Tuning a minibinder strand against SecB

The starting design is a 94-residue minibinder that lays its first strand alongside a strand of the preprotein translocase subunit SecB from Peptoniphilus. All structures and binding outcomes here come from computer models, not measurements.

Target sequence: MTDKLDRKDSEMNGSINFEGYKILKSSFELNTEFSSDKPIDISIGLGHDYQIEETDMRVQLSVKVFEDAKNNDLPFELLLTIEGQFTFDKGVDAKKFLPNTLAILYPYIRAVVSSYTALANVTPLFIPTININNYLKNVEKESSCDIKNE

Starting binder: SLRKRRYTKLFFFGDGESGEITVEEEDDEDDEDNLILTVEYQFDDDEVNSFSIIYDEDDDVDDVLYDVREELENADVDESFKDLMFDVVKSFLQ

This is the structural model for those sequences.
């Protein structure tokens, strides 16, 4: 008998095709009035959106570093959104694979952040460990939160 | 037409404390006119807390933000973190 240990994983890998990604929008702005004599609070936003049409799925992954830097006396602002294009076999529940698509996209947006900071000749931003696994776990928590009337 | 949005913002304060807020919006499967807004947050190592607001997609955003503000005023966290969280939700809905 053939070993079936990897059949389920193999079938799921064969059910999703990554067709590539594009940068949808990017914005880098140096704060030329930045002063370095005060402690800096760091804010990092991470978000996603998606749309499903039949067997096609588009997934947007966004990062915002030092949002509103000029008004908050931060060294620069970096805003990025990438979009991944995915296809699925007919009958596959694409929403179930959303965490997988985000895991595929994350290394790309991380690399784009690193490339931007390097090209801009600013101190390379070491993003504190964003635990992408925590982010991905929460993607499937739709009915676990309390719902309040009003 | 199947849609769900999620945004997480991490804060790292100069005193070494941290904050995390996640805002999520999704269609109500039982009522196509409704949306469900869920806010989950944690200050530093405190417990994770959350609340949800159900609203009609035609509702004025300011009415939704009023309900969000009332929920955040009841949160057992520092007032400055409440203001940061409100700003995250406001930006998400606009």
């Amino acid at each position: 008998m053939t070993d079936k240990l990897d059949r389920k994983d193999s079938e799921m890998n064969g059910s999703i095709n990554f067709e590539g990604y594009k940068i949808l929008k990017s914005s880098f702005e140096l704060n030329t009035e930045f002063s370095s004599d005060k402690p800096i609070d760091i804010s990092i936003g991470l978000g996603h959106d998606y749309q499903i049409e039949e067997t096609d799925m588009r997934v947007q992954l966004s990062v915002k570093v030092f949002e509103d830097a000029k008004n908050n006396d931060l060294p620069f602002e970096l805003l990025l959104t990438i979009e991944g294009q995915f296809t699925f076999d007919k009958g596959v529940d694409a929403k179930k694979f959303l965490p997988n698509t985000l895991a595929i996209l994350y290394p790309y947006i991380r690399a784009v952040v690193s490339s931007y900071t390097a090209l801009a000749n600013v101190t390379p931003l070491f993003i504190p460990t964003i635990n992408i696994n925590n982010y991905l776990k929460n993607v499937e928590k739709e009915s676990s939160c309390d719902i309040k009337n009003e | 037409s199947l849609r769900k949005r999620r945004y997480t913002k991490l804060f790292f304060f100069g005193d070494g404390e941290s904050g995390e807020i996640t805002v999520e919006e999704e269609d109500d499967e039982d009522d196509e006119d409704n949306l469900i807004l869920t806010v989950e947050y944690q200050f530093d190592d405190d417990e994770v807390n959350s609340f949800s607001i159900i609203y009609d997609e035609d509702d004025d955003v300011d009415d939704v933000l009023y309900d969000v503000r009332e929920e955040l005023e009841n949160a057992d966290v520092d007032e400055s973190f409440k203001d940061l969280m409100f700003d995250v939700v406001k930006s998400f809905l606009q």

Binder residues R6, T8, L10 and F12 form backbone hydrogen bonds with target residues H48, L46, I44 and I42, respectively. Side chains in a strand point alternately to either face, so the binder's T8 reaches the target's helical Y135 while its Y7 and K9 reach the target's K64 and E67. Each mutant changes the binder and is compared with the template, the best design so far, which begins as this one.

1. What does Y7I do to a tyrosine that rests against the target's G45, L46 and K64? Prediction: binding is weaker, and the model cannot place the binder reliably. Glycine leaves open space on a strand, which a broad ring may cover better than isoleucine.

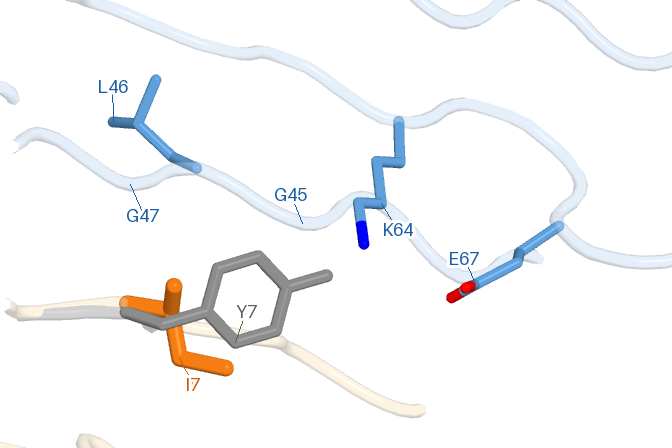
Y7I overlaid on the template's pose near target G45, L46 and K64, with the old side chain gray, the new one orange and target residues blue. Throughout, dashed lines are the polar contacts of just the one model drawn; the text counts only contacts that most of the models share.

2. How does Y7R fare at the same spot, over the target's G45, L46 and K64? Prediction: affinity falls, with no dependable binding mode. Arginine is long but lacks the ring, and its charge may be unwelcome beside the target's K64.

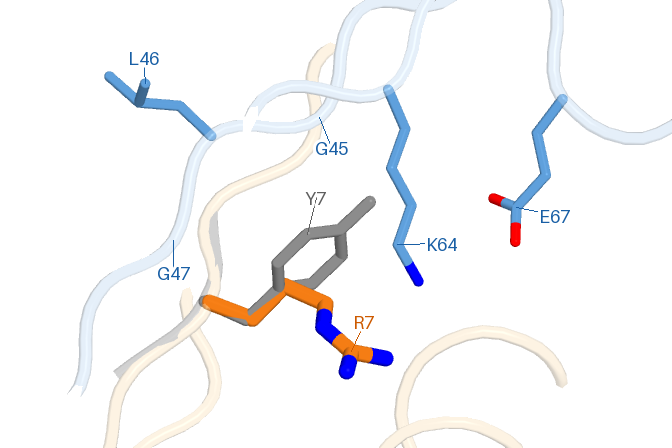
Y7R overlaid near target G45, K64 and E67.

3. What comes of L10K/F12P/E17F? Binder L10 and F12 pair with the target's I44 and I42, F12 also touches its P128, and E17 has no lasting contact. Prediction: the modelled interaction gets weaker and its geometry is uncertain. Proline lacks the backbone NH used in strand pairing, making it a plausible but unproven culprit.

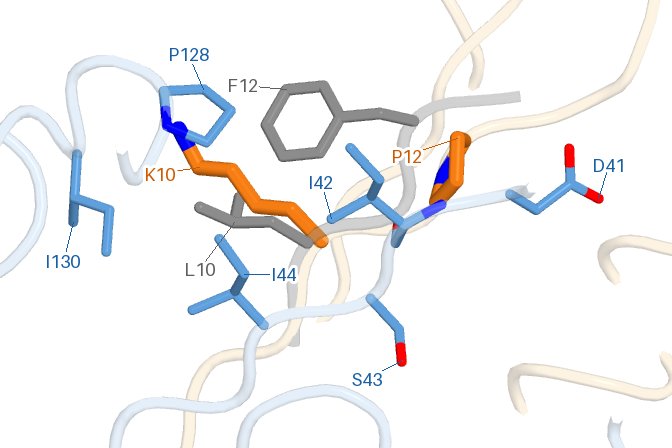
L10K and F12P overlaid near target I42, I44 and P128.

4. And Y7L/L10K/D44G? Binder Y7 covers the target's G45, L46 and K64, L10 pairs with its I44, and the binder's D44 is in a loop without steady contact. Prediction: binding weakens and no clear pose emerges. Losing the ring could again matter, although L10K also appeared in the previous mutant.

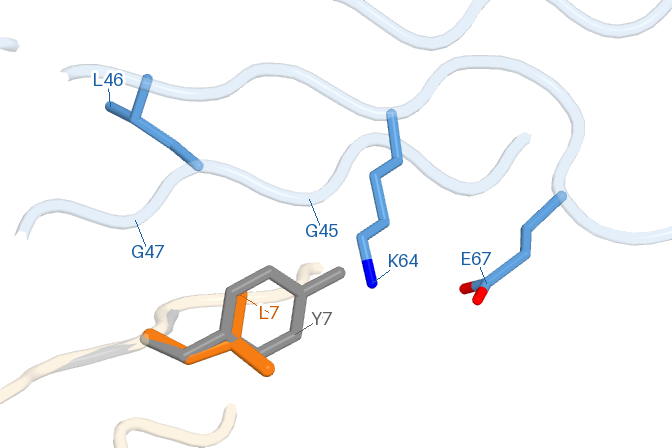
Y7L overlaid near target G45, L46 and K64.

5. Next, what about K9P/E26Q/I53G? Binder K9 touches the target's G45 and forms a salt bridge with its E67, while E26 and I53 make no regular contact. Prediction: affinity drops, and the placement is unreliable. Proline may distort the pairing strand, and glycine may loosen the binder's own sheet.

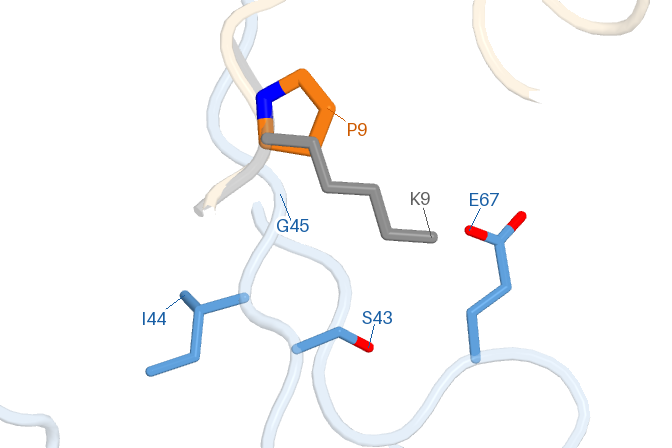
K9P overlaid near target G45 and E67.

6. What happens with L2R/F12L? Binder L2 grazes the target's Y50, Q51 and I52, and F12 lies against its I42 and P128. Prediction: binding is weaker, without a trustworthy pose. Leucine can still pair through its backbone, so the cause is unclear.

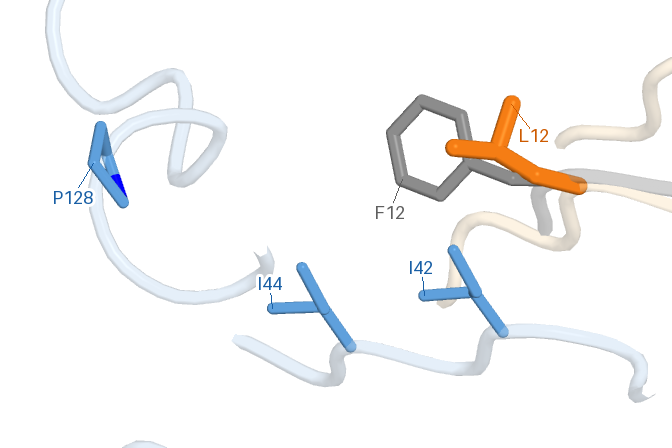
F12L near target I42, I44 and P128.

7. Does R3K matter, given that binder R3 forms a salt bridge with the target's D49? Prediction: affinity is about the same, so the template stays. The lysine loses the bridge and only brushes the target's Y50, suggesting that this charge pair contributes little.

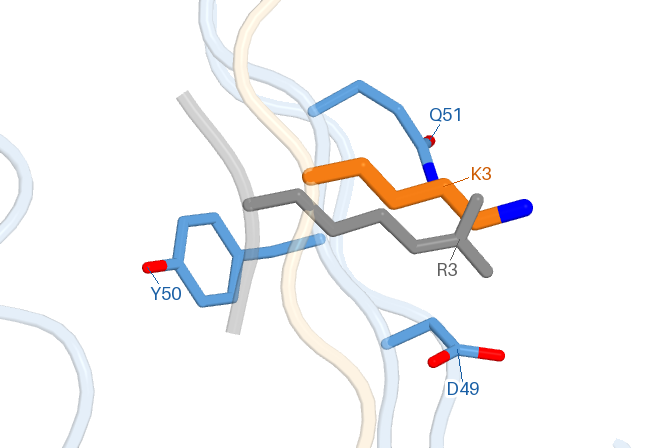
R3K near target D49, Y50 and Q51.

8. How does F13V/E71W turn out? Binder F13 leans on the target's D41, and the helical E71 has no steady partner there. Prediction: the modelled interaction weakens, leaving the pose in doubt. Valine may cover too little of the target, but the bulky tryptophan could also be responsible.

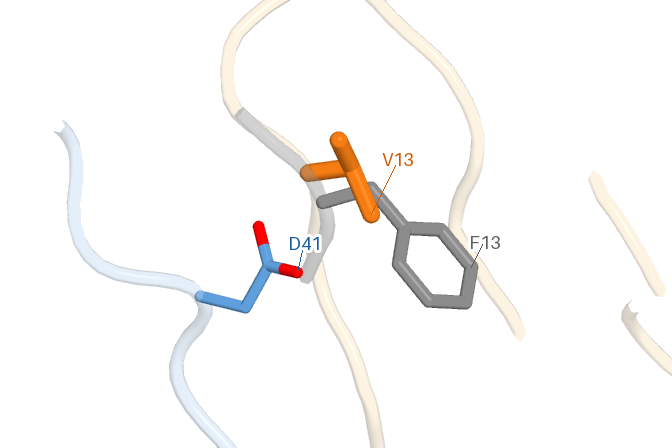
F13V overlaid near target D41.

9. What is the effect of R5D/T38I? Binder R5 lies against the target's D49, while T38 makes no consistent contact. Prediction: affinity falls, and the model settles on no reliable arrangement. Repulsion between the two aspartates is a reasonable guess, though the change is not tested alone.

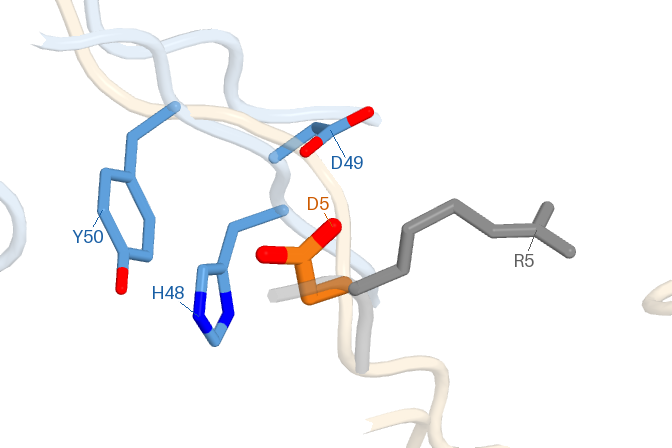
R5D overlaid near target H48, D49 and Y50.

10. What does L2E/F13E bring? Binder L2 skims the target's Y50 to I52, and F13 rests on its D41. Prediction: binding gets weaker, with an uncertain pose. Position 13 again loses its ring, and an acid beside the target's D41 may add repulsion.

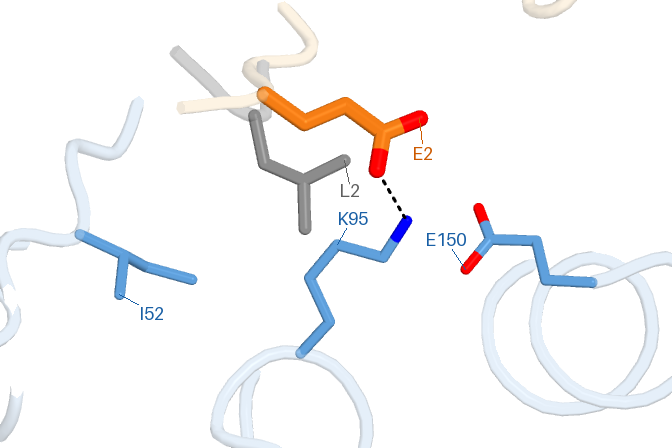
L2E near target I52, K95 and E150.

11. How about R6L/F12M/E40L? Binder R6 pairs with and lies against the target's H48, F12 contacts its I42 and P128, and E40 just reaches its N138. Prediction: affinity declines, and no convincing complex results. Leucine may be a poor substitute for arginine beside the polar histidine, but the three changes cannot be separated.

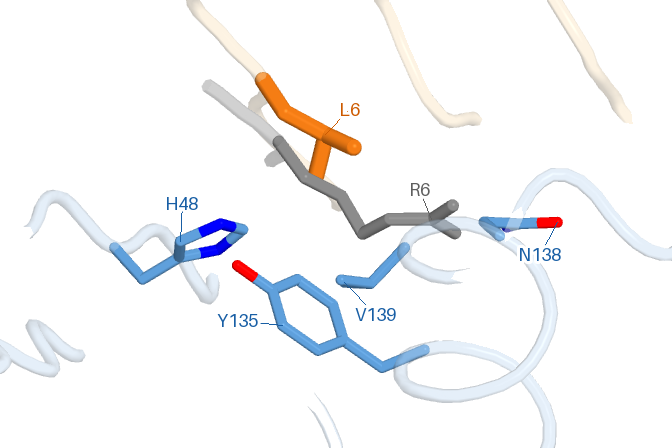
R6L near target H48, Y135 and N138.

12. What follows from R6Q/Y7E/F12E? These binder residues touch the target's H48, its G45/L46/K64 patch and its I42 and P128, respectively. Prediction: the modelled interaction is weaker and poorly defined. The mutant removes a positive charge and adds two acids opposite a target strand that already carries D41 and D49, and it gives up the ring at 7.

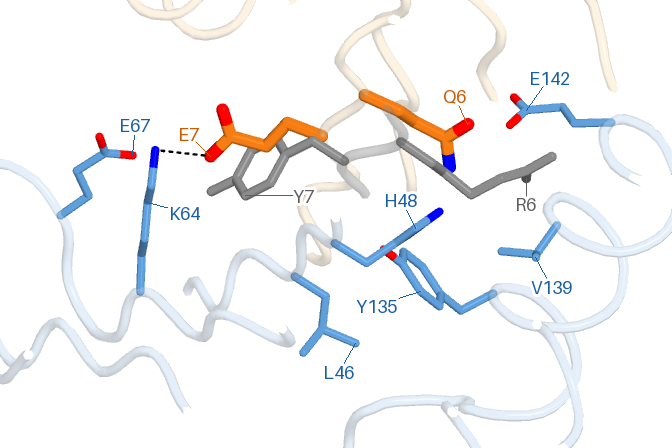
R6Q and Y7E near target H48, K64 and Y135.

13. Where does L2K/G14A lead? Binder L2 lightly touches the target's Y50 to I52, and G14 makes a backbone hydrogen bond to its D41. Prediction: binding is stronger, and this mutant becomes the template. A14 keeps that bond and adds contact with the target's P39. K2 has no steady partner, and binder K4 loses its packing against the target's E142. The new methyl group is the likelier contributor, though neither change is isolated.

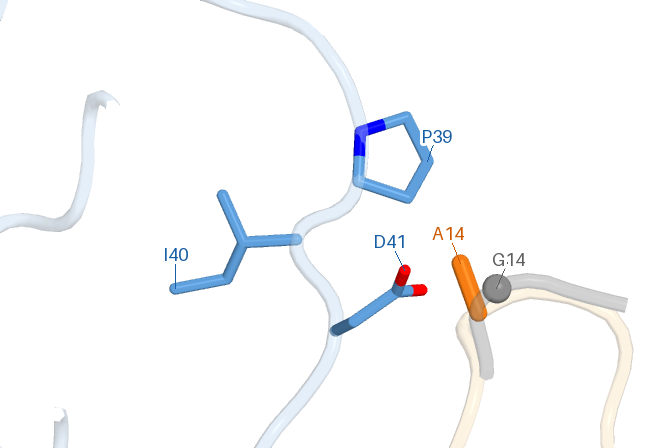
G14A near target P39, I40 and D41.

14. Does E26Q/E70Q make a difference, when neither binder glutamate has a steady target contact? Prediction: affinity holds roughly level, and the changes are not kept. The pose shifts and binder K4 again packs against the target's E142, but neither glutamine engages the target, which probably explains the small effect.

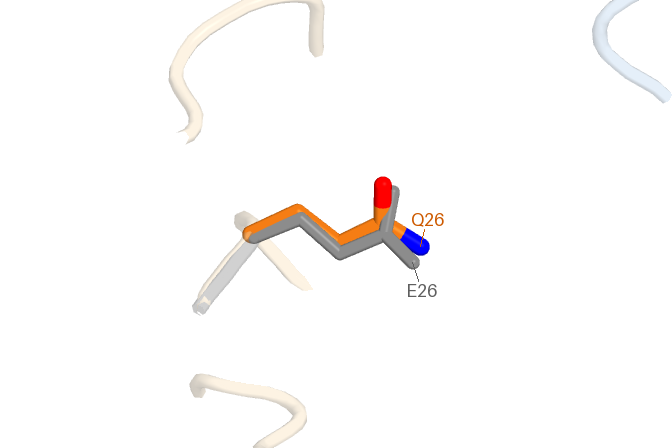
E26Q with the old binder overlaid on the new pose and no target residue close enough to draw.

15. What does F12D do alone, where the binder's phenylalanine pairs with and lies against the target's I42? Prediction: binding is essentially unchanged, and the template stands. D12 loses the packing but keeps the backbone bond, and binder A14 gains contact with the target's I40. The backbone seems to matter more than the ring here, so the earlier losses cannot simply be blamed on removing F12's ring.

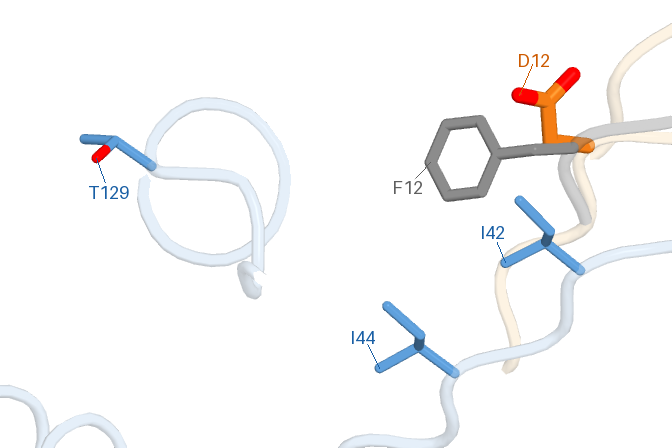
F12D near target I42, I44 and T129.

16. What about K4G/K9Y/F12D? Binder K4 and K9 form salt bridges with the target's E142 and E67, and F12 sits against its I42. Prediction: affinity rises, and all three changes enter the template. Both bridges go, as does the one from binder R3 to target D49. Instead, binder G4 and K2 make backbone bonds with the target's Y50 and I52. Binder Y9 covers the target's G45, while Y7 moves off G45 and L46 to touch and hydrogen-bond with its S62. Since F12D alone was neutral, longer strand pairing and the new ring probably account for the gain.

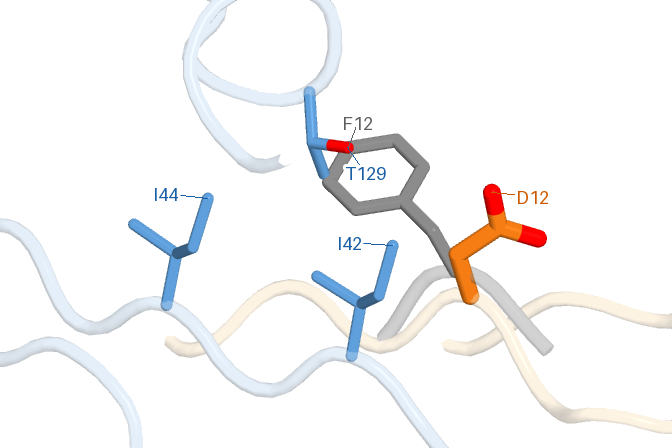
F12D, one of three changes, near target I42, I44 and T129.

17. How does T8A fare, when binder T8 pairs with the target's L46 and touches its Y135? Prediction: the modelled interaction gets stronger, and A8 is carried forward. Alanine keeps both contacts, so they do not explain the gain. A smaller, nonpolar side chain may simply fit better against the ring.

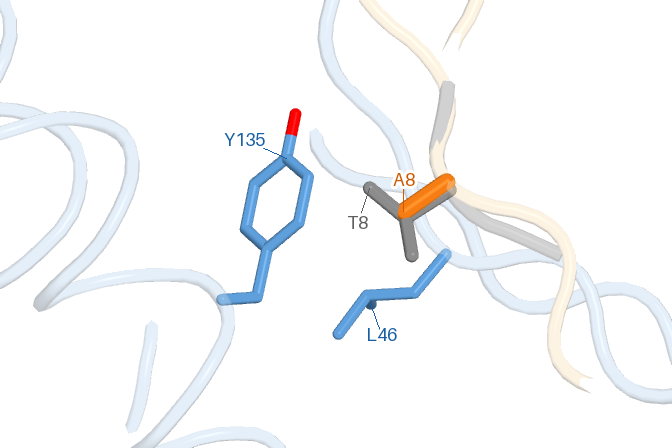
T8A near target L46 and Y135.

18. What results from Y7F/F11N? Binder Y7 lies against the target's G47, S62 and K64 and hydrogen-bonds to S62, while F11 rests on its S43. Prediction: binding is much weaker. F7 still packs but has no hydroxyl for S62, and N11 only grazes the target's I42. Binder D12 loses its backbone bond, F13 and A14 lose packing, and K2 comes near the target's like-charged K95. New contacts from binder R5 to target D49 and from L10 to N131 do not compensate. That end of the strand appears to loosen, but either change could be responsible.

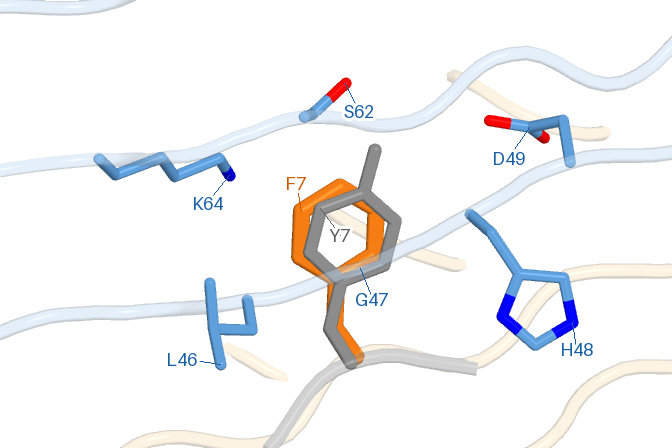
Y7F near target G47, S62 and K64.

The best design is mutant 17, which carries L2K/K4G/T8A/K9Y/F12D/G14A. Its predicted binding is far stronger than the starting design's, and its interface is modelled with confidence.

Final binder: SKRGRRYAYLFDFADGESGEITVEEEDDEDDEDNLILTVEYQFDDDEVNSFSIIYDEDDDVDDVLYDVREELENADVDESFKDLMFDVVKSFLQ

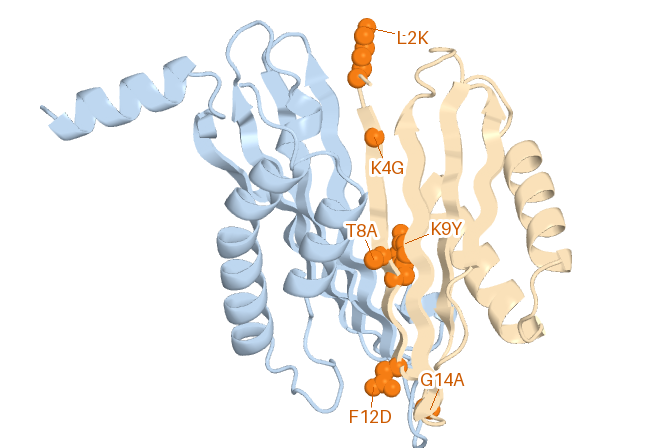
The whole final complex, with the target pale blue, the binder pale orange and side chains that differ from the start as orange spheres.

For this target, the predictions favor a long, unbroken backbone pairing, with binder positions 2, 4, 6, 8, 10 and 12 matched to the target's I52, Y50, H48, L46, I44 and I42. They favor alanine at 8, against the target's Y135. The best design also has glycine at 4 and alanine at 14, beside the target's P39, though both arrived with other changes. It retains R5, R6 and L10, while position 12 accepts either phenylalanine or aspartate.

On the strand's other face, the favored pattern is aromatic: tyrosine at binder position 7 for the target's G47, S62 and K64, tyrosine at 9 over its G45, and phenylalanines at 11 and 13 against its S43 and D41. The original salt bridges look expendable. The predictions argue against removing the ring at 7 and, less directly, against trimming the rings at 11 and 13, putting proline in the strand, or placing acids opposite the target's D41 and D49.